Q: How does the starting design, an 85-residue minibinder, sit on its target, a dual specificity protein phosphatase?

Target: MDSLQKQDLRRPKIHRAARGAPYQPPTLASLQRLLWVRQSATLNHINEVWPSLFLGDAYAARDKSKLTQLGITHIVNAAAGKFQVDTGAKFYRGMSLEYYGIEADDNPFFDLSVYFLPVARYIRAALSLPQGRVLVHCAMGVSRSATLVLAYLMIYENMTLVEAIQTVQAHRNICPNSGFLRQLQVLDNRLGQETGRL

Starting design: SDGMTPSEKLKKKLDMMREYIEDALSQIIKFILGSANTALSKILTGKKGKKQKDKILAKLKKALEKAKNDILDAYDAIADEILSN

A: All structures and binding effects here are computed predictions, not measurements. The binder's first helix does most of the touching. Its Met16, Glu19, Tyr20 and Asp23 meet the target around Pro108, Phe109 and Ser178, while its later turns run past target Cys175 and Leu43. From the second helix, Lys61 and Glu65 reach target Trp36. Each round changes the parent, the best design so far.

Q: What does changing glutamate 19 to phenylalanine do to binding?

A: Predicted binding is impaired, so the parent stays. Glu19 hydrogen-bonds to target Ser178 and forms a salt bridge with Arg182. Phenylalanine can do neither, a likely cause, though the variant cannot be placed reliably.

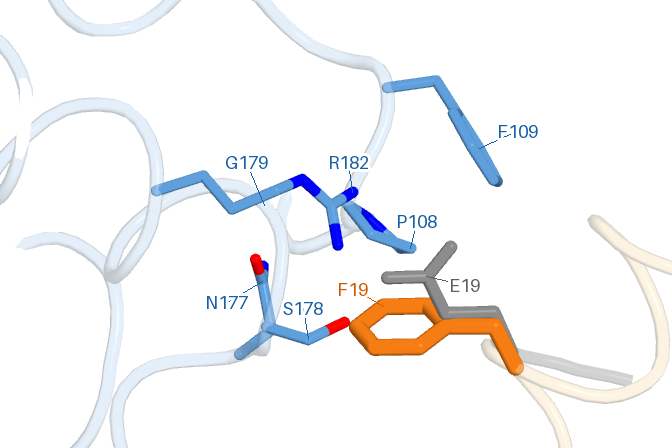
Glutamate 19 (gray) to phenylalanine (orange), overlaid on the parent's pose, with target residues including Ser178 and Arg182 in blue. Each close-up shows one of several predicted models, with close polar atoms joined by dashes; the text follows the consensus of the predictions, so the two can differ.

Q: Does the binder retain less affinity with aspartate 23 changed to alanine?

A: Yes, it is predicted to retain less, and the change is dropped. Asp23 hydrogen-bonds to both the backbone and side chain of target Ser178. The variant's placement is uncertain, but a methyl group cannot supply those bonds.

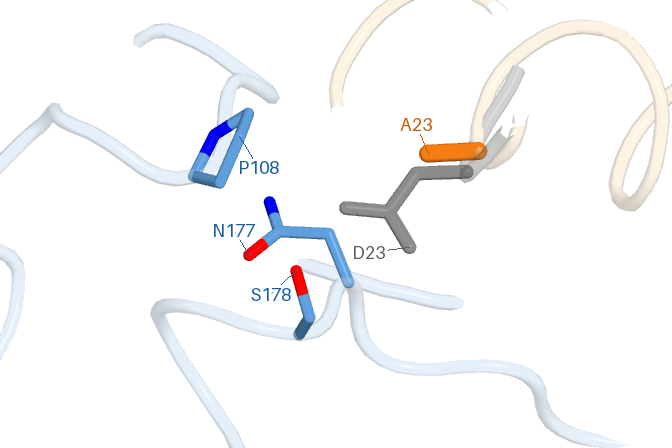
Aspartate 23 to alanine, overlaid on the parent's pose, beside target Asn177 and Ser178.

Q: Can I change tyrosine 20 to alanine without losing binding?

A: No, predicted binding drops, so Tyr20 stays. Its ring rests against target Asn107 and Pro108. Alanine probably leaves that loop uncovered, although no dependable arrangement emerges.

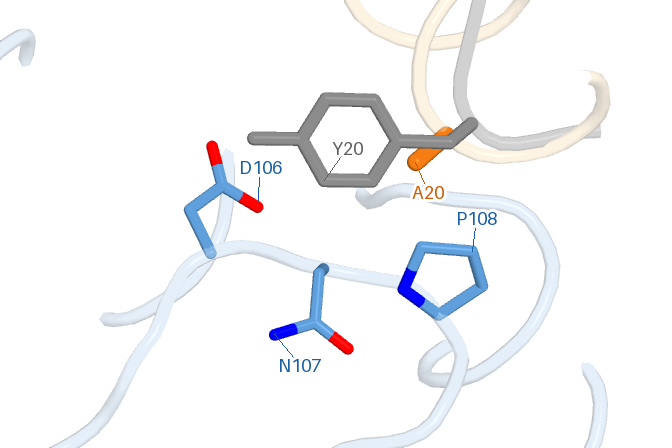
Tyrosine 20 to alanine, beside target Asn107 and Pro108.

Q: Imagine changing only aspartate 23 to glutamate. How would affinity compare?

A: It is predicted to be lower, and the parent stands. The charge survives, so the extra length may suit target Ser178 poorly, but the new contacts are unresolved.

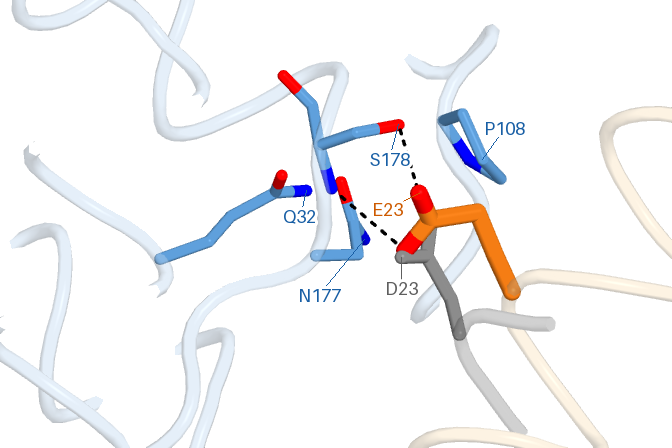
Aspartate 23 to glutamate, beside target Asn177 and Ser178.

Q: How would you characterise phenylalanine 31 to histidine?

A: Modelled binding is impaired, so the change is set aside. Phe31 lies against target Leu43. A more polar ring may suit that greasy neighbour less, though how this variant docks is unclear.

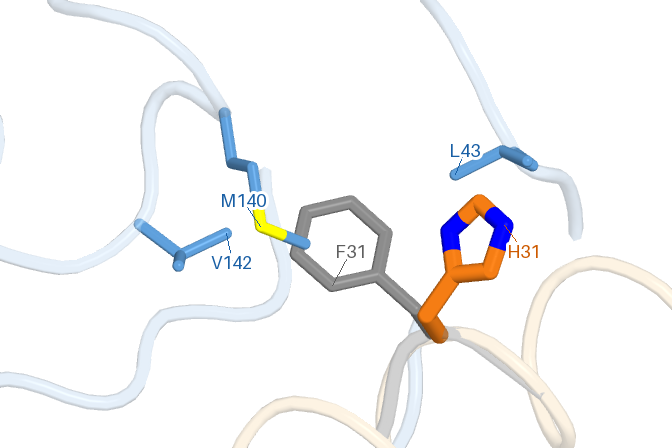
Phenylalanine 31 to histidine, near target Leu43, Met140 and Val142.

Q: Does aspartate 23 to glutamine leave less affinity?

A: Yes, less is expected, and Asp23 remains. Glutamine is longer and uncharged, and either difference could disturb the bonds to target Ser178. There is no trustworthy pose to check.

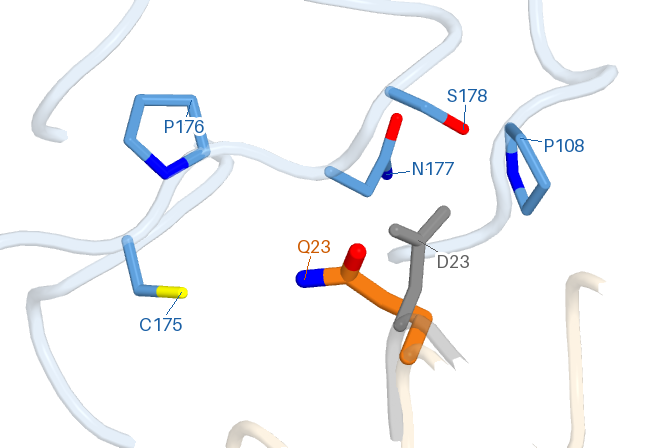
Aspartate 23 to glutamine, overlaid on the parent's pose, near target Asn177 and Ser178.

Q: Can I change serine 35 to arginine without losing binding?

A: Yes, predicted binding improves greatly, and this becomes the parent. Ser35 only grazes target Leu43. Arginine lies along it, hydrogen-bonds to target His45 and the backbones of Leu43 and Asn44, and forms a salt bridge with Asp57. Its length and charge seem to engage partners beyond serine's reach. Elsewhere, binder Gln27, Lys30 and Gly34 gain hydrogen bonds to target Ser143, Asn173 and Leu43, respectively.

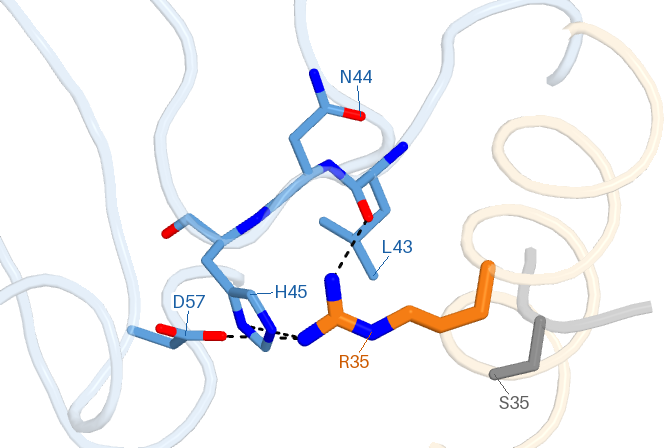
Serine 35 to arginine, with target Leu43, Asn44, His45 and Asp57.

Q: Suppose the only difference from this parent is phenylalanine 31 to valine. How does affinity compare?

A: Computed affinity is higher, and valine is carried forward. Phe31 touches target Leu43 and Met140 in the parent; valine keeps both and adds Val142. A compact, branched hydrophobe apparently fits better, even though binder Arg35 loses its bond to the target's Asn44 backbone.

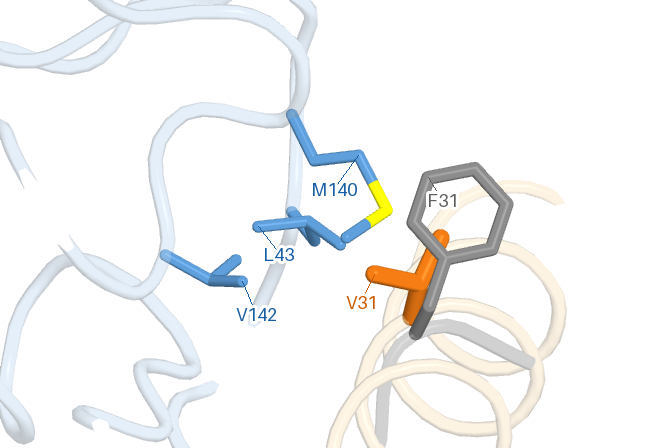
Phenylalanine 31 to valine, among target Leu43, Met140 and Val142.

Q: What is the outcome of lysine 30 to valine?

A: Predicted binding improves, making this the parent. Lys30 hydrogen-bonds to target Gln169, Asn173 and the backbones of Leu35 and Ile174, and leans on Trp36. Valine keeps only the packing against target Asn173 and Cys175. Binder Tyr20 also loses touch with target Pro108, and binder Glu65 loses its hydrogen bond to Trp36. These losses don't explain the gain; perhaps confining a flexible, charged lysine costs more than its bonds repay.

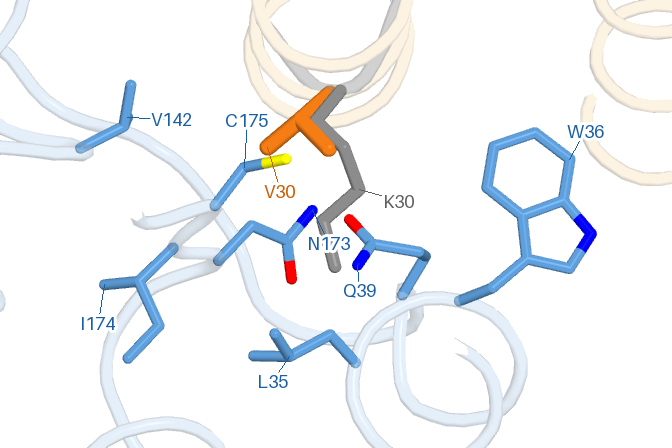
Lysine 30 to valine, near target Trp36, Asn173 and Cys175.

Q: On this parent, does aspartate 23 to glutamate retain less affinity?

A: Yes, far less is predicted, so aspartate stays. Glutamate keeps the same contacts with target Asn177 and Ser178, but binder Glu19 no longer rests against target Phe109 and Ser178. Accommodating the longer chain may unsettle that neighbour.

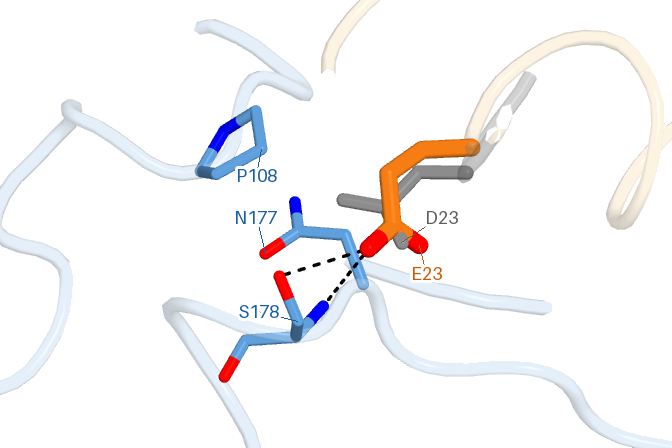
Aspartate 23 to glutamate, with target Pro108, Asn177 and Ser178.

Q: Can I change threonine 5 to serine and keep binding?

A: Yes, binding is expected to hold about steady, and the parent is kept. Neither residue makes lasting contact with the target from this binder loop.

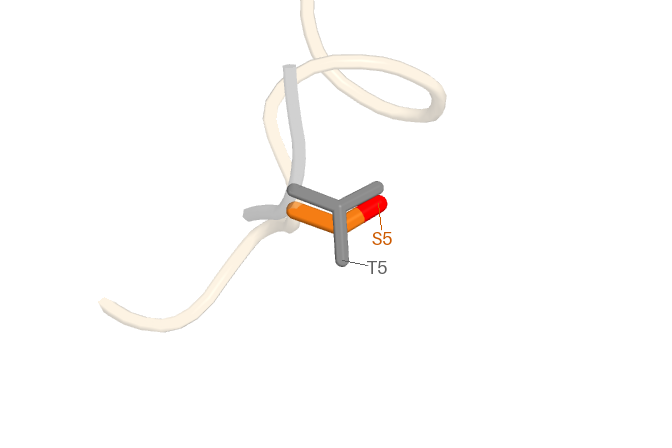
Threonine 5 to serine, with no target residue close enough to draw.

Q: Imagine lysine 48 changed to glutamate. Where would affinity stand?

A: It is predicted to be comparable, so the parent stays. Neither side chain engages the target steadily from this spot on the second helix, which probably makes the charge reversal harmless.

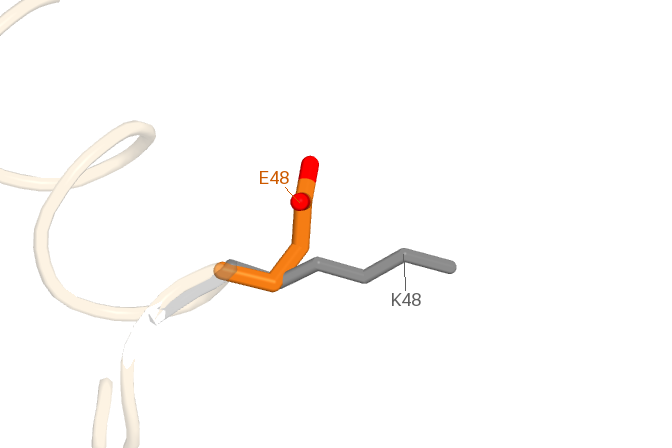
Lysine 48 to glutamate, with no target residue in drawing range.

Q: How does glutamate 19 to aspartate affect binding?

A: Modelled binding is impaired, and Glu19 is retained. Aspartate still touches target Phe109 but loses Pro108, the Ser178 hydrogen bond and the Arg182 salt bridge. It seems too short to deliver the charge.

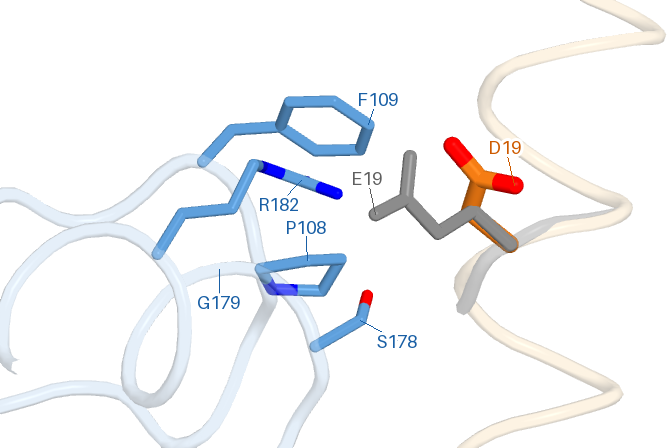
Glutamate 19 to aspartate, near target Phe109, Ser178 and Arg182.

Q: Does glutamate 65 to aspartate leave less affinity?

A: No, computed affinity is about the same, and the parent stands. Either acid sits against target Trp36, so length seems unimportant here. Binder Tyr20 regains target Pro108, without evident benefit.

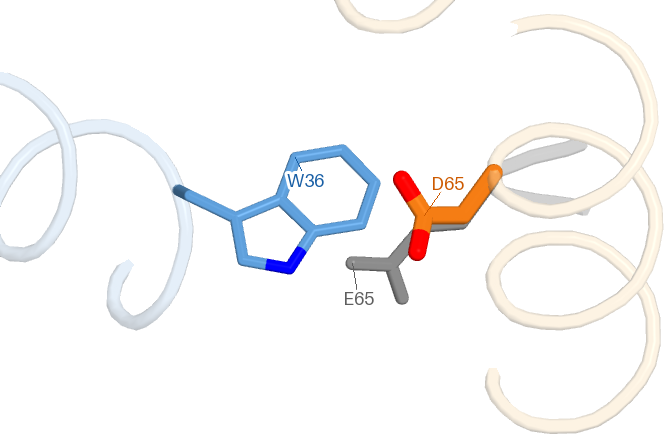
Glutamate 65 to aspartate, beside target Trp36.

Q: Can I change aspartate 23 to phenylalanine without losing binding?

A: No, predicted binding drops sharply, and the change is discarded. No reliable docking emerges. The ring cannot replace aspartate's hydrogen bonds to target Ser178 and may crowd the site.

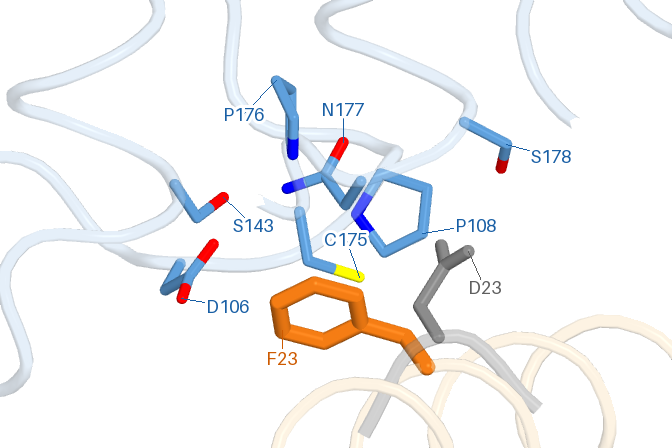
Aspartate 23 to phenylalanine, near target Pro108, Asn177 and Ser178.

Q: Picture the current parent with glutamate 19 changed to phenylalanine. How would affinity compare?

A: It is predicted to be far lower, so the parent stays. Glutamate's links to target Ser178 and Arg182 vanish, and the ring finds no stable contact, even with target Phe109. Binder Arg35 also stops packing against target Leu43.

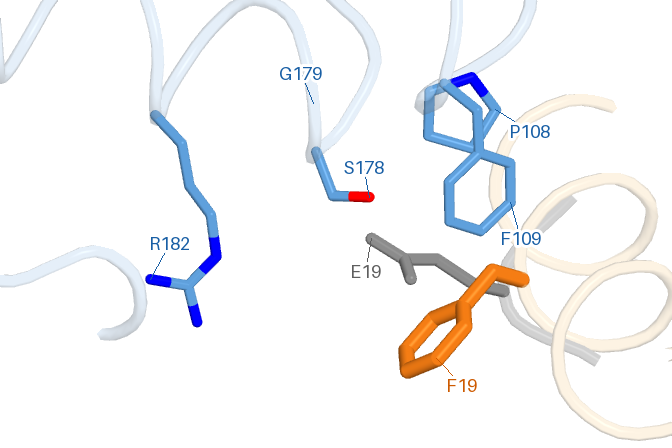
Glutamate 19 to phenylalanine, near target Phe109, Ser178 and Arg182.

Q: Which design comes out best overall?

A: The one combining serine 35 to arginine, phenylalanine 31 to valine and lysine 30 to valine. It is predicted to bind far better than the start, with a confidently modelled interface.

Its sequence is: SDGMTPSEKLKKKLDMMREYIEDALSQIIVVILGRANTALSKILTGKKGKKQKDKILAKLKKALEKAKNDILDAYDAIADEILSN

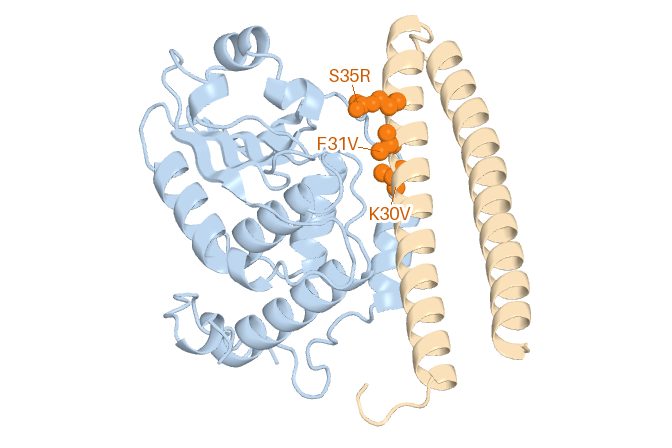
The whole final complex, target pale blue and binder pale orange, with binder Val30, Val31 and Arg35 as orange spheres.

Q: What does this target want from a binder?

A: The predictions favor a helix with polar anchors flanking compact hydrophobes. On one side, binder Glu19 reaches target Ser178 and Arg182, Asp23 bonds to Ser178, and Tyr20 covers target Asn107. On the other, binder Arg35 spans to target Leu43 and Asp57. Between them, binder Val30 meets target Asn173 and Cys175, and binder Val31 meets target Leu43, Met140 and Val142.

They disfavor shortening the acid at binder position 19, lengthening the one at 23, removing either charge, trimming Tyr20 to alanine, or placing histidine at 31. Positions 5, 48 and 65 tolerate the changes tried.